# Reading a Mixed Surface: A Small Helical Binder on a Helix-Turn-Helix Protein

A binder for this site has to satisfy two kinds of chemistry at once. The surface offers leucines and other nonpolar groups that favor greasy partners, but arginines and aspartates sit among them. A side chain that suits one neighbor can therefore offend the next.

The target is a helix-turn-helix protein from Amycolatopsis, and the sequence shown may be only one of its domains. The binder is a 68-residue miniprotein built mostly of helices. Structures and effects alike are calculated from modelled interfaces; none of them has been measured in the laboratory.

Target sequence: MSPAERAQLRATLGALLTAERLAGGWSVRRLARAAGLDRRTLQRLAAGTMRPREVTLHALASVLAVNDPGPLAARLLTAAGPSLRPNTDGAVRRRRHRAGLALVAGHRPLPSDLAERVRLHRTASAARAEAYGLLHRPGALDDPAVLDAIGQLLDESRQLHEQAGPAVVFRIGRHQIHAGWAG

Starting binder: MLEEIKEKLKKEGLKMTEEELEKLISGASIEELYSIAKVVVEVFKGSDDDDKLFDFLRIINKKIRELR

This is the structural model for those sequences.
Amino acid sequence: MSPAERAQLRATLGALLTAERLAGGWSVRRLARAAGLDRRTLQRLAAGTMRPREVTLHALASVLAVNDPGPLAARLLTAAGPSLRPNTDGAVRRRRHRAGLALVAGHRPLPSDLAERVRLHRTASAARAEAYGLLHRPGALDDPAVLDAIGQLLDESRQLHEQAGPAVVFRIGRHQIHAGWAG
Amino acid sequence: MLEEIKEKLKKEGLKMTEEELEKLISGASIEELYSIAKVVVEVFKGSDDDDKLFDFLRIINKKIRELR
């Protein structure tokens, strides 16, 4: 695979990571902390300027997924493709420990009184993630229809967040789980 | 007028409030608002404040819809 093809794969992965982060209502800083990553590592992955490790993508999927990280992990690994870096024994051990903690938090059932608010906040965040995807299409801001679509998605996102009320933030042990816009 | 708006965004956009943006673009035409949106995206390039970027784009798009 050519260097240009690998760079495109990294850019595609970066866009997918950013879309999933926004859909979950995560800042870069909070997502990196929850996944056990340096913030700059996550920024480089999102920008497509760094080759990911498999264990890193599993850790991110464990934090980003609401219920089962398996499908999201598979999507991230497929998007990374041959750009994956080999794991090291130390990296695997550190990530397995942190991913185990994040997996427990990601699989915990939500209290029923919060479930609807979380669903509405996640739907709103998905609309922001779709707007982000449109913004990153080549020539997006040269097309008035694309700018209109972005604006409509952002209006819908705001309305759903307002309907859902304040951001939902809670902890399981040392981990935070977010739904909504924590500001 | 457009160039003054662009320069203020380049210098202060990351710290600008939504109210300040609304005042800054209040007299802009639709064509000028598209140019302003491009500058906003450029100013926030490399920033980790995607939320503020999208809030600014929402405001600009709302103004465009009002003018149509």

On the target, L135, L141, L147 and L154 supply much of the nonpolar surface. R21, R128 and R158 bring positive charge, while D142, D148 and D155 bring negative charge. The starting binder has no confidently predicted placement on this site, so its own contacts cannot be read.

## Helix 4 across leucines and charges

What happens when the binder's F54, in helix 4, becomes methionine (F54M)? The modelled interaction gets stronger, and this mutant becomes the current lead. M54 now rests against the target's A131, Y132 and L154. With no reliable contacts for F54, there is no true before-and-after comparison. Perhaps a flexible nonpolar chain fits this patch more easily than a rigid aromatic ring.

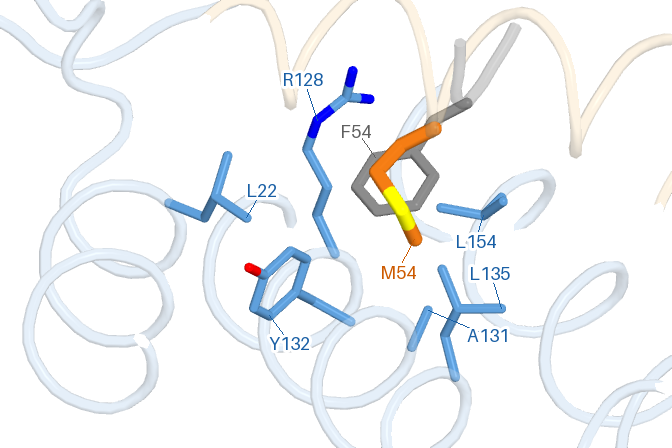
Close-up of F54M, with the old side chain in gray, the new one in orange and target residues in blue, including A131, Y132 and L154. Only one of the repeated predictions is pictured each time, with dashes for its possible hydrogen bonds; the text counts only contacts that most of the models share.

What if three changes arrive together: E18A in helix 2, with D55N and R58K in helix 4? The modelled interaction gets much weaker, and the confident placement disappears; the current lead stays. Before the changes, E18 only grazes the target's R158, D55 forms a salt bridge with R128, and R58 pairs with D155 while lying close to the like-charged R158. D55N removes a negative charge that R128 can pair with, a likely part of the loss, but the trio cannot be separated.

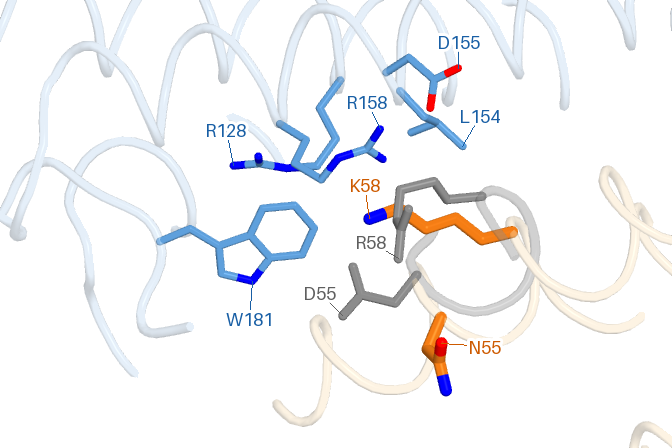
Close-up of D55N and R58K, with the target's R128, L154, D155 and R158 among the residues drawn.

Further along helix 4, how does the pair N61W and R65K fare? The modelled interaction gets stronger, and both changes carry forward. N61 touches only the target's G151, whereas W61 reaches D148, G151, Q152 and D155. Meanwhile, R65 gives up its salt bridge with D155, and K65 makes no steady contact; M54 also loses A131. The larger tryptophan may help by covering more surface, though the pair does not prove which change matters.

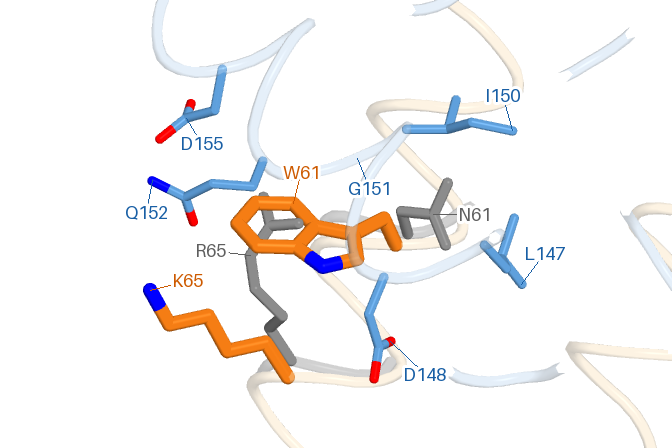
Close-up of N61W and R65K, with the target's D148, G151, Q152 and D155 among the residues drawn.

Can position 58 trade its charge for an aromatic ring, R58W? It can: the modelled interaction gets stronger, and W58 joins the current lead. R58 contacts L154 and R158 on the target and forms a salt bridge with D155. W58 keeps company with all three residues and replaces the salt bridge with a hydrogen bond to D155. Removing a positive charge from beside R158 probably helps. Elsewhere, the binder's Y34 gains a hydrogen bond to D148.

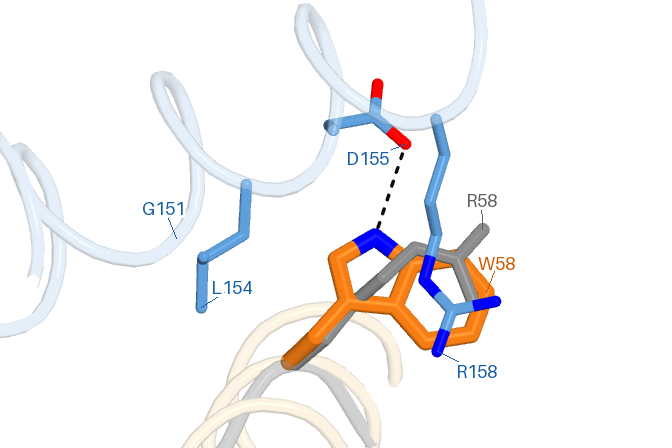
Close-up of R58W, with the target's G151, L154, D155 and R158 drawn.

## Helix 3 and the loop into helix 4

Now consider D48E, in the loop before helix 4, combined with L57A in the helix itself. The modelled interaction gets much weaker, so neither change is kept. D48 has a salt bridge with the target's R39 and a hydrogen bond to Q43; E48 keeps only the Q43 side of that arrangement. L57 lies against L135, while A57 merely brushes L135 and L154. Alanine's smaller size plausibly costs nonpolar contact, but the two effects remain tangled. New contacts from M54 to L135 and K65 to D155 do not make up the difference, and Y34 loses its hydrogen bond to D148.

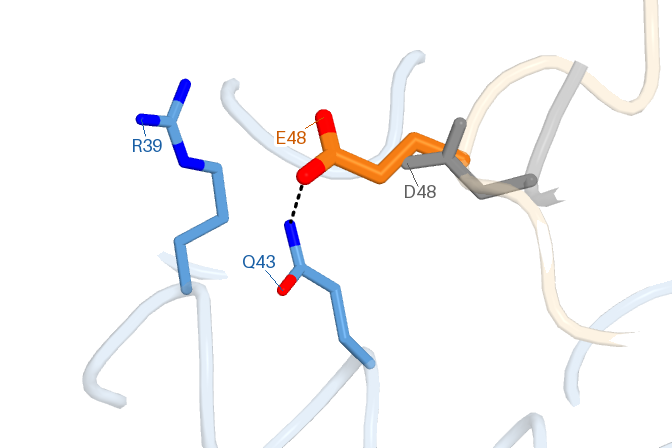
Close-up of D48E, with the target's R39 and Q43 drawn.

In helix 3, what do A37L and K38P do together? The modelled interaction gets weaker, though not drastically, and the current lead remains. A37 lightly touches the target's L141 and L147; L37 settles more firmly on L147. K38 contacts L141 and forms a salt bridge with D142, but P38 keeps only the L141 contact. Proline has no charge to offer D142, which may explain part of the decline. Contacts from L53 to L135 and from W61 to D148 also vanish.

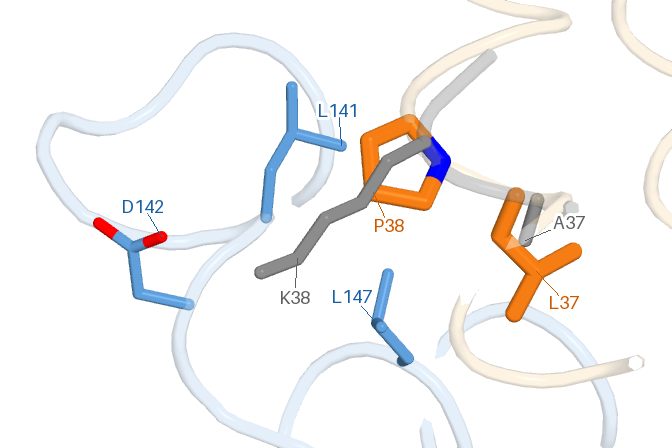
Close-up of A37L and K38P, with the target's L141, D142 and L147 drawn.

Suppose the binder takes Y34L and K38E in helix 3 plus L57Q in helix 4. What then? The modelled interaction gets much weaker, the confident placement is lost, and the current lead is unchanged. In that lead, Y34 lies on P144 and L147 and hydrogen-bonds to D148, K38 pairs with D142, and L57 covers L135. K38E would set a negative charge near the negative D142, a probable source of repulsion. Still, all three changes disturb existing contacts, so blame cannot be assigned to one.

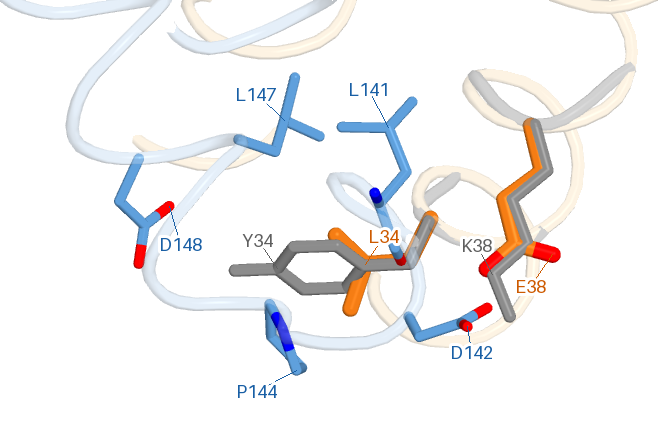
Close-up of Y34L and K38E, laid onto the earlier design's pose, with the target's L141, D142, P144, L147 and D148 drawn.

## Position 54 and its surroundings

How does the interface respond to K38R, D50N and M54R at once? The modelled interaction gets much weaker, with no confident placement, and none of the three is adopted. K38 had paired with the target's D142; D50 had a salt bridge with R21 and a contact with Y132; M54 had covered R128, A131, Y132 and L154. K38R preserves positive charge, while D50N discards a negative one. M54R places a charged group where the neighbors are largely nonpolar, a plausible problem that this trio cannot isolate.

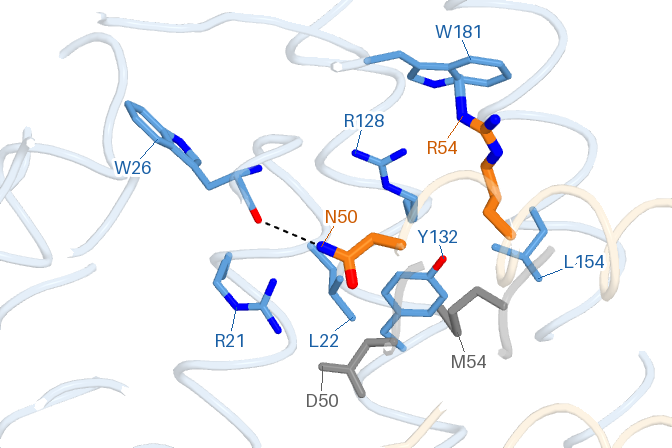
Close-up of D50N and M54R, with the target's R21, R128, Y132 and L154 among the residues drawn.

What if the same methionine becomes leucine, M54L, and nothing else moves? The modelled interaction stays about as strong, so the current lead keeps M54. L54 still contacts the target's R128, Y132 and L154, though it loses A131. Both side chains are nonpolar and of broadly similar size, which probably explains the even result.

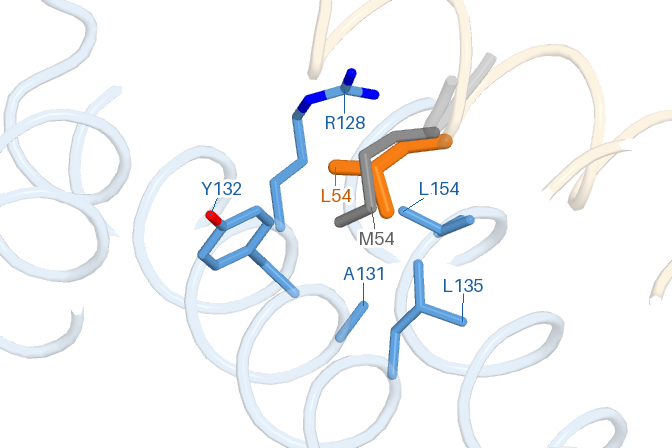
Close-up of M54L, with the target's R128, A131, Y132, L135 and L154 drawn.

And K11R, over in helix 1? The modelled interaction is essentially unchanged, and the current lead stands. Neither K11 nor R11 has a steady target contact. The change also keeps the positive charge, so there is little reason to expect a shift.

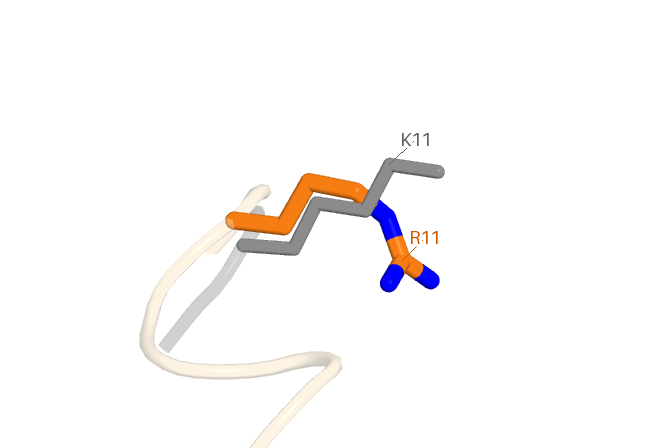
Close-up of K11R, with no target residue close enough to be drawn.

Since R128 lies near position 54, could a negative charge there, M54D, be useful? No: the modelled interaction gets much weaker, the confident placement goes, and M54 stays. This mutant has a single change, so the loss belongs to it. M54 had touched R128, A131, Y132 and L154. A short, charged aspartate probably gives up too much nonpolar contact for any attraction to R128 to repay.

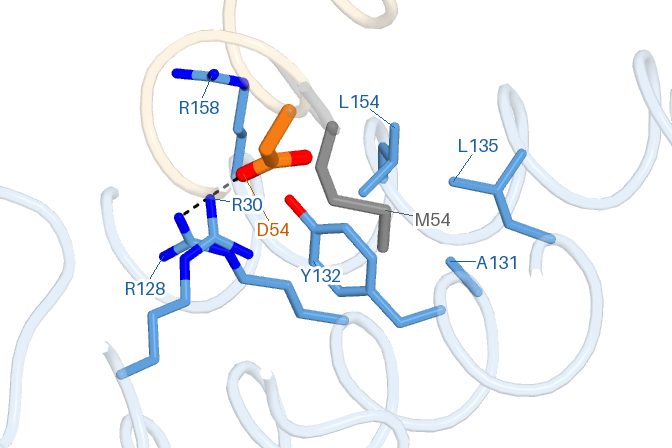
Close-up of M54D, with the target's R128, A131, Y132 and L154 among the residues drawn.

What follows from K38I and V41W in helix 3, joined by W58Q in helix 4? The modelled interaction gets much weaker, again without a confident placement, and the lead is not replaced. K38 had paired with the target's D142 and touched L141, which V41 also contacts. W58 had lain against L154, D155 and R158, with a hydrogen bond to D155. Glutamine lacks tryptophan's broad aromatic surface, a possible contributor, but the three changes cannot be judged separately.

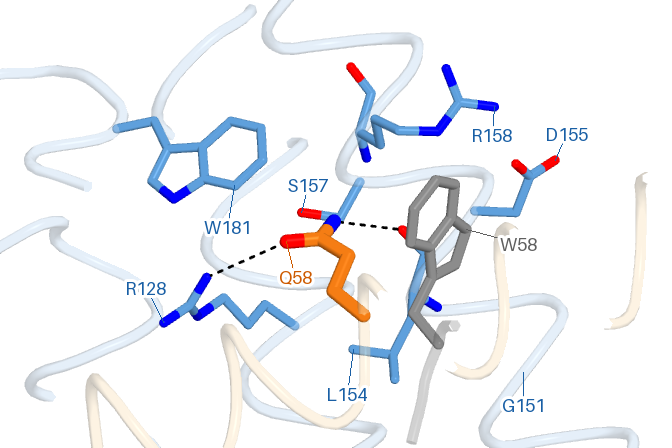
Close-up of W58Q, with the target's L154, D155 and R158 among the residues drawn.

Next come V41P in helix 3 with D50P and M54L in helix 4. Does the trio help or hurt? The modelled interaction gets stronger, and all three changes enter the current lead. P41 keeps V41's contact with the target's L141. P50 loses D50's salt bridge with R21 but adds L22 to its contact with Y132. L54 covers the same four residues as M54. Nonpolar proline may suit L22 and Y132 better than aspartate does. M54L alone had made no real difference, yet the benefit still cannot be divided between the others. Y34, A37 and K38 also gain contacts, with D148, L147 and D142 respectively.

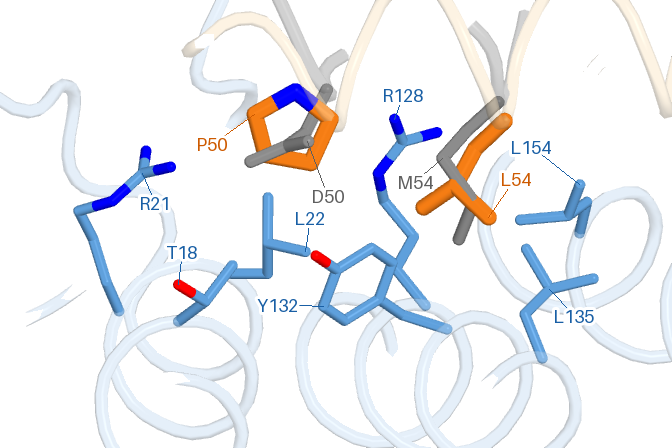
Close-up of D50P and M54L, with the target's R21, L22, R128, Y132 and L154 among the residues drawn.

## Away from the contact face, and the end of helix 4

Do E22A in helix 2 and V43A in helix 3 matter? Together they leave the modelled interaction about where it was, and neither is carried forward. None of the old or new side chains has a steady target contact, which fits the quiet result.

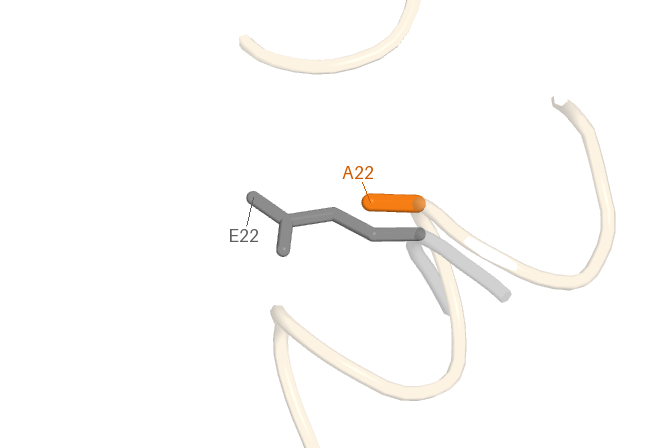
Close-up of E22A, with no target residue close enough to be drawn.

What if helix 1 takes G13A while helix 4 takes W61S? The modelled interaction again holds roughly level, and the lead keeps G13 and W61. Position 13 does not contact the target either way. W61, however, covers L147, D148, G151, Q152 and D155, while S61 only skims L147 and G151. The contacts do not explain why so large a loss costs so little.

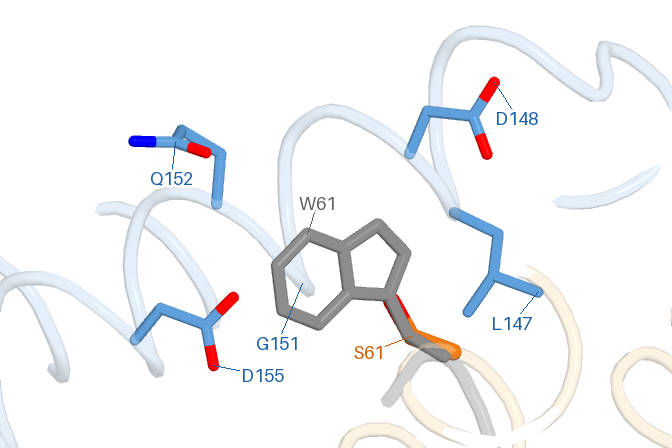
Close-up of W61S, with the target's L147, D148, G151, Q152 and D155 drawn.

Finally, does L14P in helix 1 alter the interaction? The modelled interaction is about the same, and the change is not adopted. Neither residue has a steady contact with the target. That does not show that the binder's fold is indifferent to proline here.

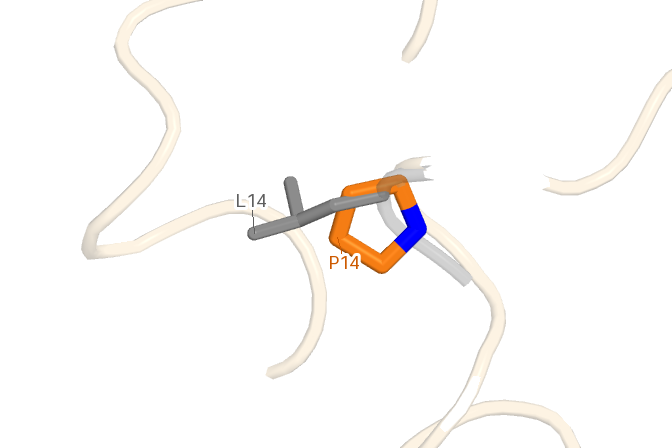
Close-up of L14P, with no target residue close enough to be drawn.

## The assembled interface

The overall best is the mutant that brought in V41P, D50P and M54L, on top of N61W, R65K and R58W. Its modelled interaction is much stronger than the starting binder's, and its placement is now confident.

Final binder: MLEEIKEKLKKEGLKMTEEELEKLISGASIEELYSIAKVVPEVFKGSDDPDKLLDFLWIIWKKIKELR

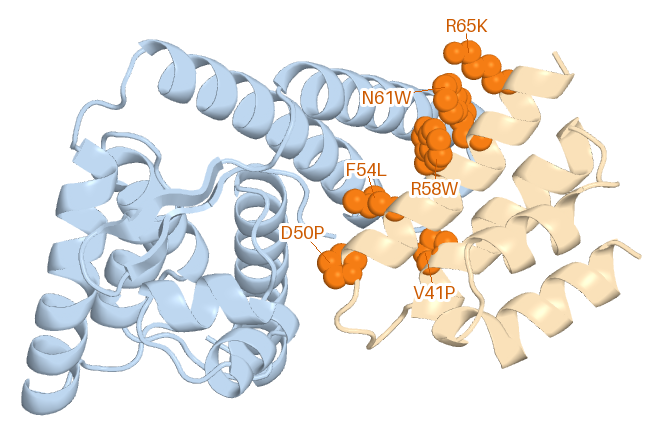
The whole final complex, with the target in pale blue, the binder in pale orange and side chains that differ from the start as orange spheres.

## What this target wants from a binder

The predictions favor a nonpolar side chain at position 54, facing the target's R128, A131, Y132 and L154. Methionine and leucine serve about equally well; aspartate fails on its own, and arginine appears in a failing trio. Nearby, L57 covers L135, L141, L147 and I150 in the final model. Alanine and glutamine there both accompany large losses, though always with other changes.

At position 58, tryptophan is favored over arginine: it contacts L154 and R158 and hydrogen-bonds to D155. At position 61, tryptophan arrives in a stronger pair, but serine later does about as well alongside G13A, so its broad contact looks optional.

Charge needs placing with care. D55 bridges to R128 and R158 in the final model, and D51 bridges to R128, so negative charge suits that edge. K38 lies by D142, where negative charge looks risky; every replacement tried there came in a weaker combination, so lysine is the cautious choice. Y34 offers both an aromatic surface for P144 and L147 and a hydrogen bond to D148. Prolines at 41 and 50 are acceptable together with L54, but their separate value is unknown.

Positions without target contact, such as 11, 14, 22 and 43, offer little predicted leverage. The better prospects lie along helices 3 and 4: nonpolar groups over the leucines, opposite charges beside the arginines and aspartates, and no charge forced into the patch around position 54.